Interviewer: The target is [ribosomal protein bS18]-alanine N-acetyltransferase from a Nitrosomonadales bacterium: MGDIEKIASIEANCHISPWTKKNFLDSMSSENTFQVLKNDELIIGYYVASFAADECELLNITIKRDSQGKGFGKIALDHLINYCLKRETLNLFLEVRSSNKNAILLYENKGFNEVGIRPNYYKTSNGKEDAILMALSL

The starting binder is a nanobody, numbered sequentially rather than by an antibody scheme: QVKLEESGGGLVQAGGSLRLSCAASGSTSSISNMGWFRQAPGKEREFVADIWFAGDITYYADSVKGRFTIYRDNYKNTVYLQMNSLKPEDTAVYYCNAFDANTRQQYWGQGTQVTVSS

Co-folded model of the target and the binder:
Amino acid sequence: MGDIEKIASIEANCHISPWTKKNFLDSMSSENTFQVLKNDELIIGYYVASFAADECELLNITIKRDSQGKGFGKIALDHLINYCLKRETLNLFLEVRSSNKNAILLYENKGFNEVGIRPNYYKTSNGKEDAILMALSL
Amino acid sequence: QVKLEESGGGLVQAGGSLRLSCAASGSTSSISNMGWFRQAPGKEREFVADIWFAGDITYYADSVKGRFTIYRDNYKNTVYLQMNSLKPEDTAVYYCNAFDANTRQQYWGQGTQVTVSS
């Protein structure tokens, strides 16, 4: 993970409650995968996922602001799904802000189903919002 | 169906270079990405690199970053892995893989041996 400074900058620009450099460094454990998407050698996004037993959890998926709206989020998700299939993962989980309708639609189109809600889990600029828990059987 | 044919493996001294090729044939228009995995004796198969055709997005394993480069020929269904600064630890059978993200079907080549001597 040689690009941590650039990733931390992208994270801070994209999220209300961004991960710190320490969070990214801690995510480099042997049971996690940290994948950086590049286009023309420029970082356009990344994802972090953790694996335990036959399950995977998507912890962070981020596309740089000026690269959004170009289908790169779908590519990152498909990369993770491919990675999970190759590891014979049975289930892939994620949590998403209830307000993030575009991400929820993307996940539903890939076959994720809502499996729960965490009330008031995510901070917003003026309060809190629910996290929607979603799962994909592989 | 998609068929993958690897070539370019061989024996090379540490510090040397090889270029692997993977040619795809058959129903190739449905393929979302192609890439490489490798397997050393007694080890699990591990990801090396892949290229996703929408936007030419590339991914690399940390162990090969800066030394290996994946690229494709836009006019052929062929993906290349340029491997530079090879180490004995790179010794493995290298497998080409293709993936259709819509059907989740995977295709594998038969593998090509890369041996890096010290």

Where does it sit?

Designer: Its CDR2 lies along the target's strand from Gln35 to Asn39 and against the helix carrying Phe72, Ile75 and His79. CDR3 continues along that helix, over Ile81, Asn82, Leu85 and Lys86. Every structure and outcome here comes from prediction, with no binding measured.

Interviewer: Take R104Y. The binder's Arg104, in CDR3, rests on the target's Ile81 and Leu85 and hydrogen bonds to the Lys110 backbone.

Designer: Predicted binding is essentially unchanged, so the baseline, our best design so far, stays. Tyrosine keeps the nonpolar contacts, and the binder's Ala101 now bonds to Lys110, perhaps compensating for arginine's lost bond.

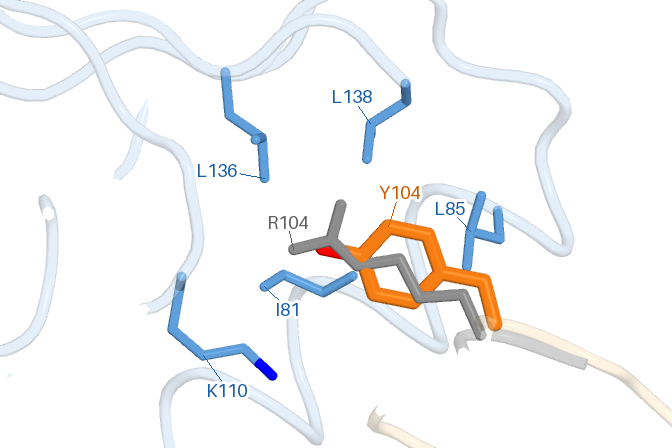
R104Y near target Ile81, Leu85 and Lys110, with the old side chain gray, the new one orange and target residues blue. Only one of the repeated predictions is pictured each time, with dashes for its possible hydrogen bonds; the text counts only contacts that most of the models share.

Interviewer: And R104K, against the same residues?

Designer: It is strongly disfavored by the calculation, with no reliable placement of the binder. Positive charge is apparently not enough. Lysine may lack the broad, flat end that arginine and tyrosine share.

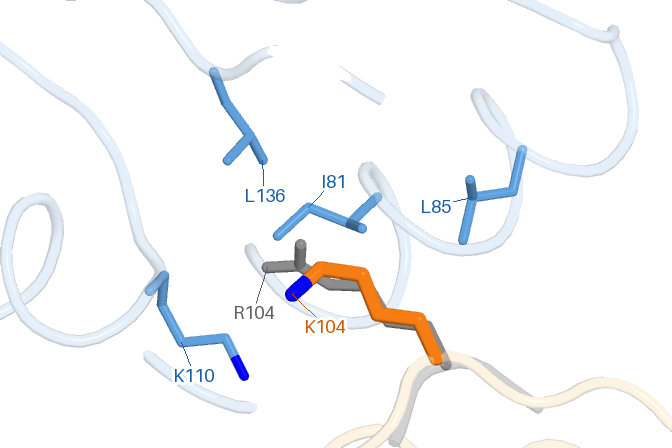
R104K beside target Ile81, Leu85 and Lys110.

Interviewer: What about D50H/I57R in CDR2? Asp50 grazes the target's His79 and Asn82, while Ile57 nestles among Leu37, Asn39, Ile44, Phe72 and Ile75.

Designer: The pair is predicted to destabilize the complex severely, leaving its geometry uncertain. A charge in that largely hydrophobic pocket is a plausible cause, but this mutant cannot separate the two mutations.

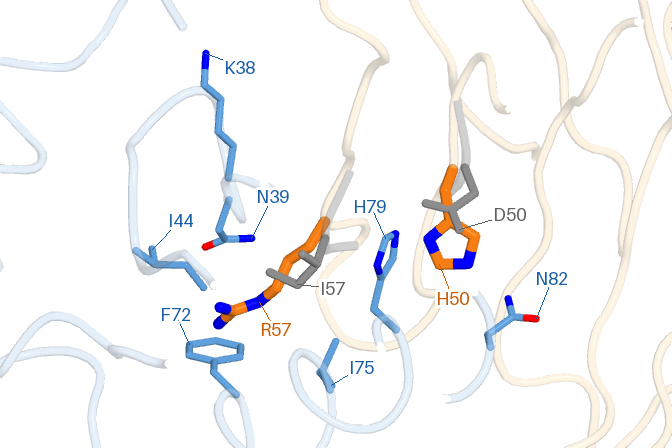
D50H/I57R overlaid on the baseline pose, near target Ile44, Phe72, Ile75 and His79.

Interviewer: In CDR3, Phe99 lies against the target's Asn82 and Leu85. What does F99Y do?

Designer: It is predicted to bind better and becomes the baseline. The ring keeps the same partners, so the contacts don't explain the gain. A hydroxyl may simply suit this partly polar surface.

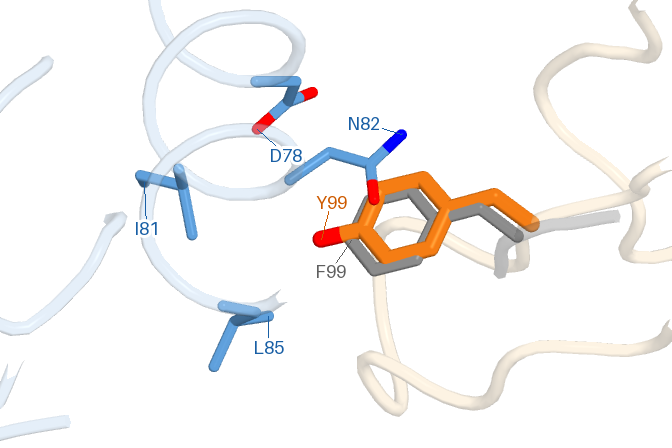
F99Y with target Asp78, Ile81, Asn82 and Leu85.

Interviewer: Now D56W/Y59T, in CDR2. Asp56 brushes the target's Lys38 and Asn39, and Tyr59 covers Gln35, Val36, Leu37 and His79.

Designer: This mutant is predicted to bind worse. Trp56 stays peripheral. Thr59 keeps Gln35 and hydrogen bonds to His79, but no longer reaches Val36 or Leu37. Losing the ring's coverage could be costly, though either mutation may be responsible.

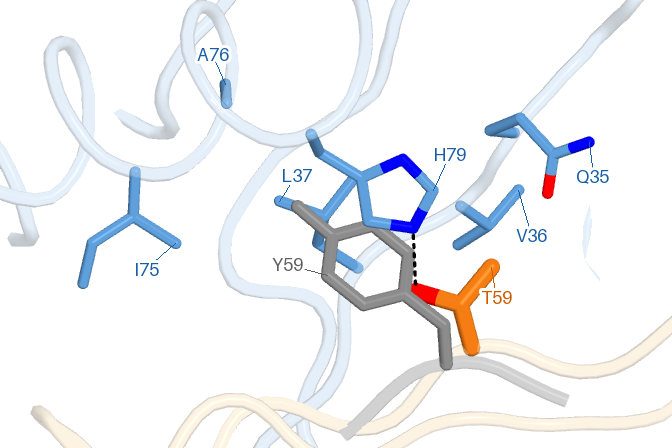
Y59T near target Gln35, Val36, Leu37 and His79.

Interviewer: Suppose only Asp56 changes, at that edge by Lys38 and Asn39, with D56Y?

Designer: The calculation disfavors it, although Tyr56 makes a backbone hydrogen bond to Asn39 and the binder's Lys65 is no longer close to the like-charged Lys38. Those changes don't account for the loss. Perhaps aspartate's charge is useful near that target lysine.

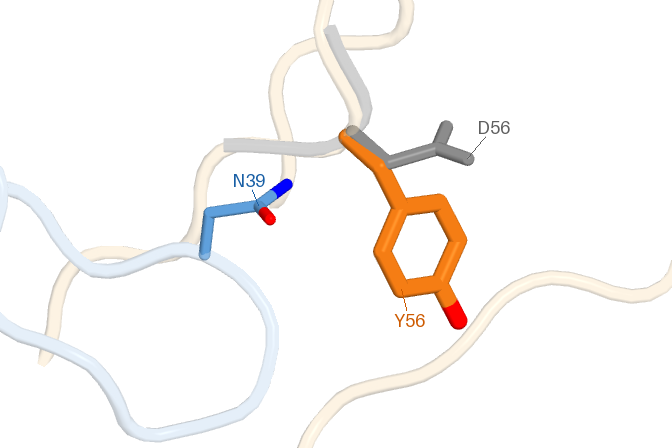
D56Y next to target Asn39.

Interviewer: How about N33Q/D50N? Asn33, in CDR1, skims the target's Asn82, and Asp50 skims His79.

Designer: Predicted binding is much worse, with no dependable pose. Such light contacts offer little explanation. One of these residues may support the binder's own loop structure.

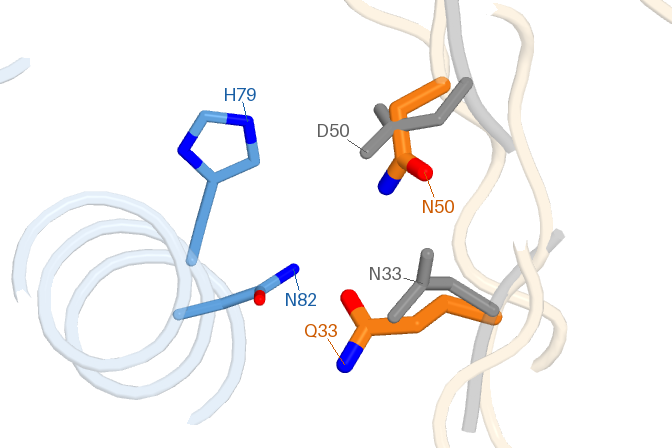
N33Q/D50N overlaid on the baseline pose, by target His79 and Asn82.

Interviewer: Consider D50L/Y59W, changing the aspartate near His79 and the tyrosine spanning Gln35 to Leu37 and His79.

Designer: It is heavily disfavored, and the binder finds no convincing position. Tryptophan might be too bulky between strand and helix, or the damage might come from replacing Asp50.

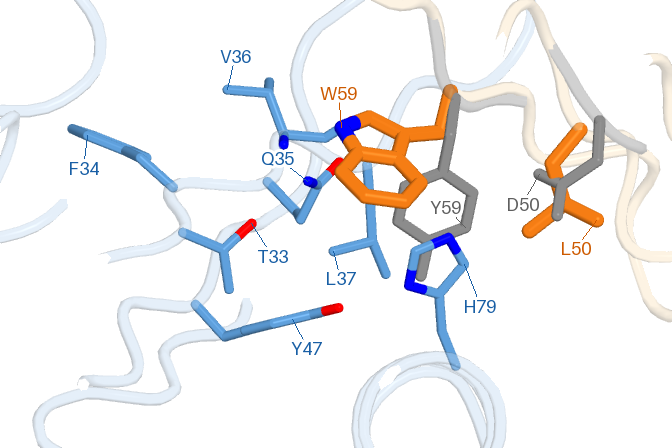
D50L/Y59W overlaid on the baseline pose, by target Gln35, Val36, Leu37 and His79.

Interviewer: And Y59F/R104Y? Tyr59 has those same partners. Arg104 contacts Ile81, Leu85 and the Lys110 backbone, close to that lysine's positive charge.

Designer: Together they are predicted to stabilize the complex, and both enter the baseline. Phe59 adds Ile75 to its partners. Tyr104 gives up the hydrogen bond but reaches Leu138 and removes the charge repulsion. The binder's Lys65 loses a salt bridge to the target's Asp3. Broader hydrophobic contact probably outweighs those losses.

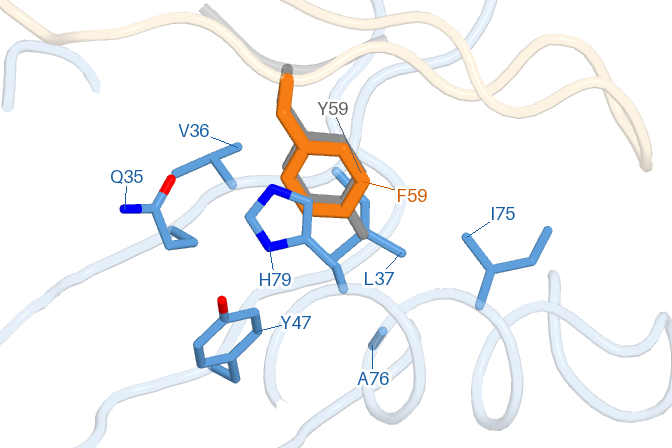
Y59F among target Gln35, Val36, Leu37, Ile75 and His79.

Interviewer: Trp52, in CDR2, leans on the target's Ile75, Asp78 and His79. What happens with W52Y?

Designer: The calculation is about indifferent, so tryptophan stays. Tyrosine covers the same residues and hydrogen bonds to the His79 backbone. Either ring seems able to span this stretch of helix.

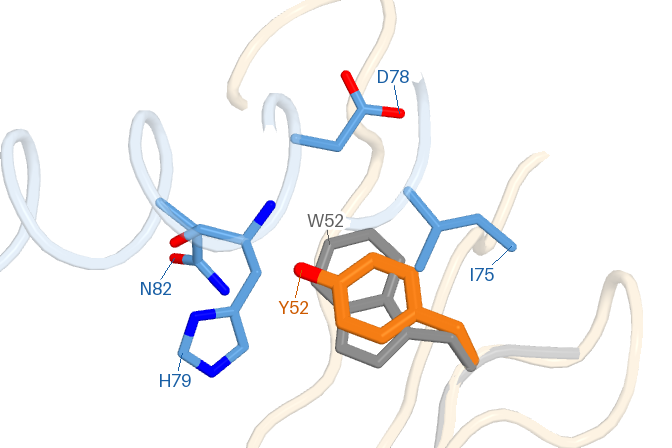
W52Y against target Ile75, Asp78 and His79.

Interviewer: Then D50L/Y104V, with Asp50 just touching His79 and Tyr104 lying over Ile81, Leu85 and Leu138?

Designer: That is predicted to bind far worse, and no trustworthy pose emerges. Valine may be too short for that patch, but D50L clouds the interpretation.

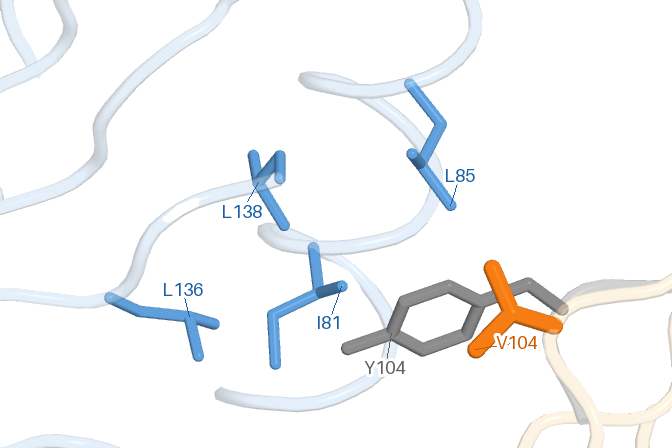
Y104V near target Ile81, Leu85 and Leu138.

Interviewer: What about F59Y alone? Phe59 contacts the target's Gln35, Val36, Leu37, Ile75 and His79.

Designer: It is predicted to destabilize the complex sharply. Tyr59 loses Ile75, though the binder's Ala54 picks it up. The hydroxyl probably fits poorly in this enclosed spot. Since R104Y alone made little difference, this points to Phe59 as the main source of that pair's gain.

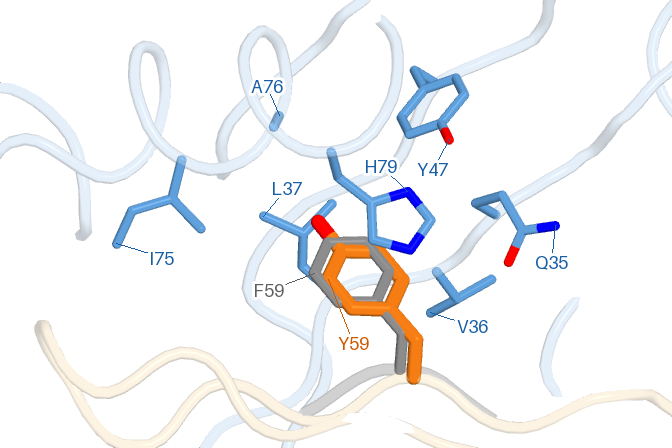
F59Y among target Gln35, Val36, Leu37, Ile75 and His79.

Interviewer: And W52H, replacing the tryptophan over Ile75, Asp78 and His79?

Designer: Histidine is disfavored by the calculation. It keeps Ile75 and hydrogen bonds to Asp78, but lets go of His79. The binder's Asp50 and Ala54 settle against His79 and Ile75 respectively, while Phe59 loses Gln35 and Val36. The smaller ring seems to let CDR2 shift.

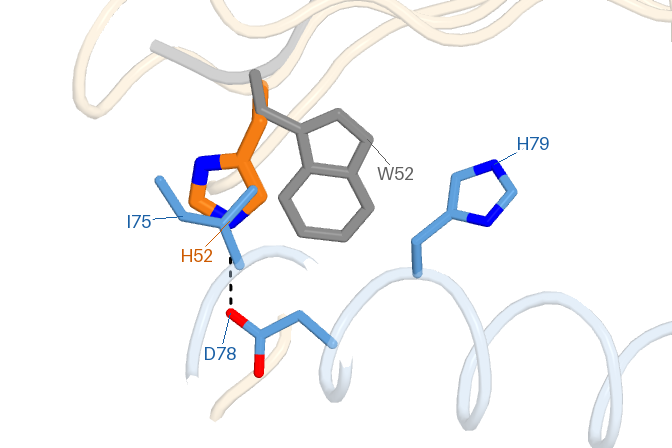
W52H beside target Ile75, Asp78 and His79.

Interviewer: Take W52V/Y104L. Trp52 covers that same stretch, and Tyr104 covers Ile81, Leu85 and Leu138.

Designer: The mutant is predicted to bind much worse. Val52 retains only Ile75 and Leu104 only Leu85, and added contact between the binder's Gln106 and the target's Lys86 doesn't make up for it. Both patches lose coverage, so the blame can't be divided.

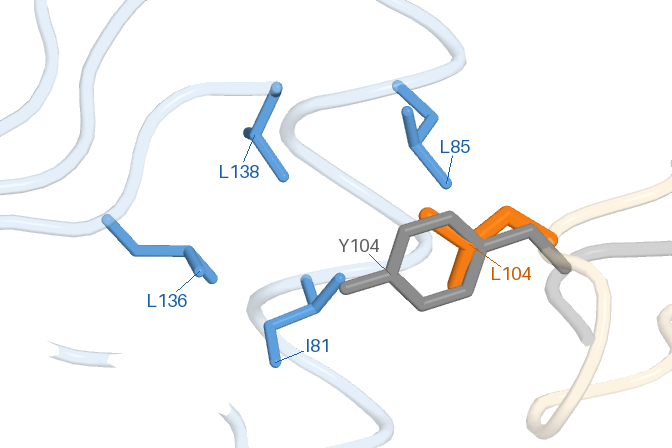
Y104L near target Ile81, Leu85 and Leu138.

Interviewer: What of G55I/I57L? Gly55 makes a backbone hydrogen bond to the target's Asn39, and Ile57 fills the pocket of Leu37, Asn39, Ile44, Phe72 and Ile75.

Designer: These are predicted to destabilize the complex greatly. Ile55 trades that bond for contact with Phe72, and Leu57 holds only Leu37. The binder's Thr58 loses its backbone bond to Lys38, Phe59 loses Val36, and Trp52 slides from Ile75 toward Asn82, although Tyr104 gains a bond to the Lys110 backbone. Either mutation could be pulling CDR2 off the strand.

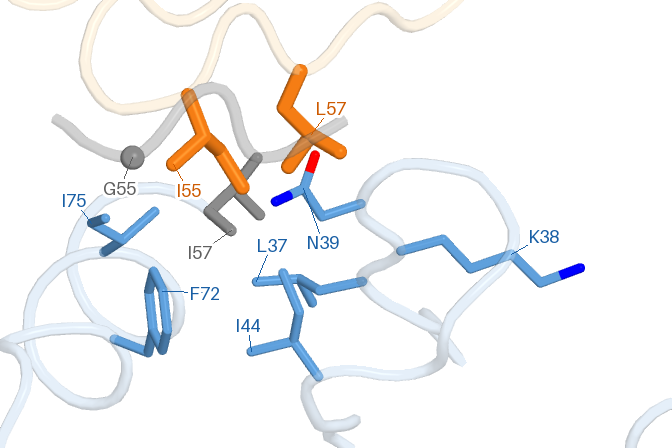
G55I/I57L around target Leu37, Asn39, Ile44, Phe72 and Ile75.

Interviewer: How does D50G/D56S fare? Asp50 lightly meets His79, and Asp56 lightly meets Lys38 and Asn39.

Designer: It is strongly disfavored, with no well-defined binding mode. The contacts don't say why. Removing both charges, or loosening the backbone with glycine, might unsettle CDR2.

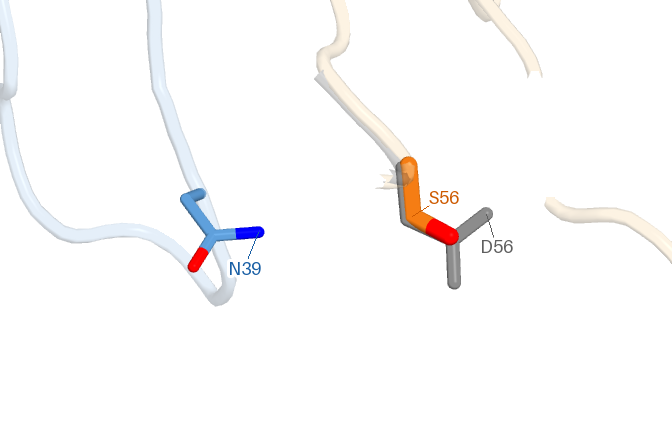
D56S next to target Asn39.

Interviewer: And N33S/T58V? Asn33 grazes the target's Asn82, while Thr58, in CDR2, pairs backbone to backbone with Lys38.

Designer: This one is predicted to bind better, and the baseline takes both. Ser33 has no lasting target contact. Val58 keeps the backbone bond and also rests against Lys38, and the binder's Asp56 gains a backbone bond to Asn39. Valine suits strands and could be firming the pairing, though Ser33 may contribute indirectly.

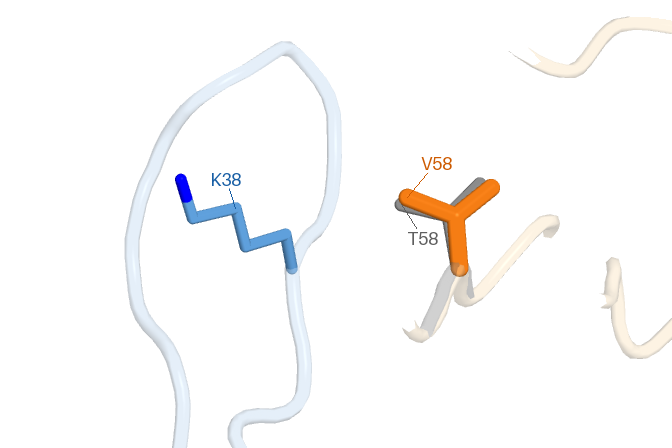
T58V alongside target Lys38.

Interviewer: What does I57R do by itself, where isoleucine sits among Leu37, Asn39, Ile44, Phe72 and Ile75?

Designer: It is predicted to bind far worse, and the binder can't be placed with any certainty. Arginine alone is enough here, probably because the pocket can't accommodate a long, charged side chain. The earlier D50H/I57R result therefore says little about Asp50.

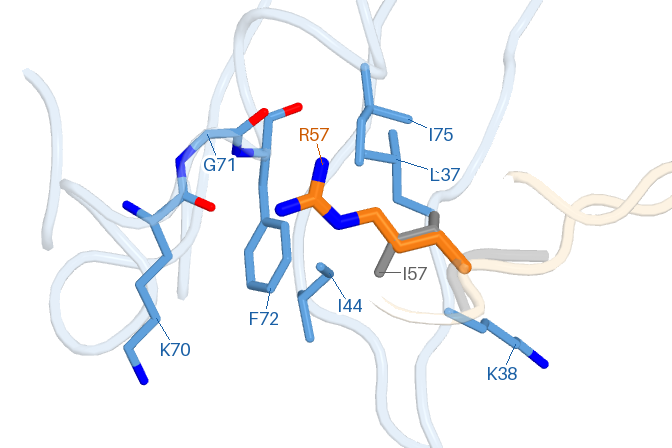
I57R overlaid on the baseline pose, among target Leu37, Ile44, Phe72 and Ile75.

Interviewer: Which design comes out best overall?

Designer: The one carrying N33S/T58V/Y59F/F99Y/R104Y. It is predicted to bind far better than the start, with a confidently modelled interface in which the salt bridge from its Lys65 to the target's Asp3 reappears. Its sequence is: QVKLEESGGGLVQAGGSLRLSCAASGSTSSISSMGWFRQAPGKEREFVADIWFAGDIVFYADSVKGRFTIYRDNYKNTVYLQMNSLKPEDTAVYYCNAYDANTYQQYWGQGTQVTVSS

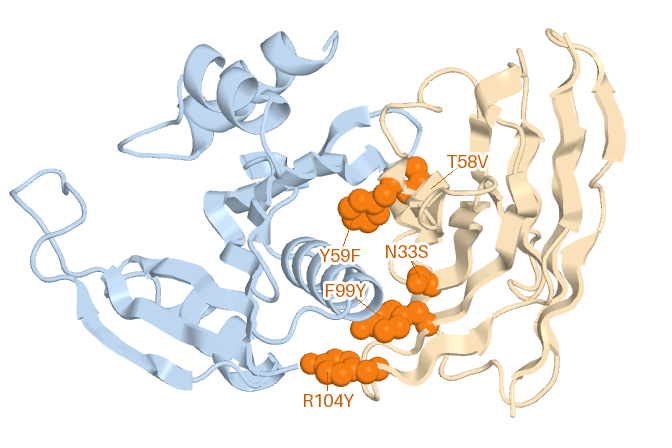
The final complex, with the target pale blue, the binder pale orange and side chains that differ from the start as orange spheres.

Interviewer: So what does this target want from a binder?

Designer: The predictions favor a CDR2 that pairs with the target's strand and fills the hydrophobic space beside it. Gly55, Asp56 and Val58 make backbone bonds to Asn39 or Lys38. Ile57 occupies the pocket by Ile44 and Phe72, Phe59 bridges Leu37 and Ile75, and position 52 needs a large ring, tryptophan or tyrosine, across Ile75, Asp78 and His79.

In CDR3 they favor tyrosine at 99, over Asn82 and Leu85, and a broad side chain, tyrosine or arginine, at 104, over Ile81 and Leu85. Asn97, Gln106 and the framework's Phe37 and Trp108 surround the target's Lys86, though no mutant tests them.

They argue against arginine at 57, lysine at 104, histidine at 52 and tyrosine at 56 or 59. Keeping Asp50 also looks prudent: every mutant replacing it is strongly disfavored, although each carries a second mutation.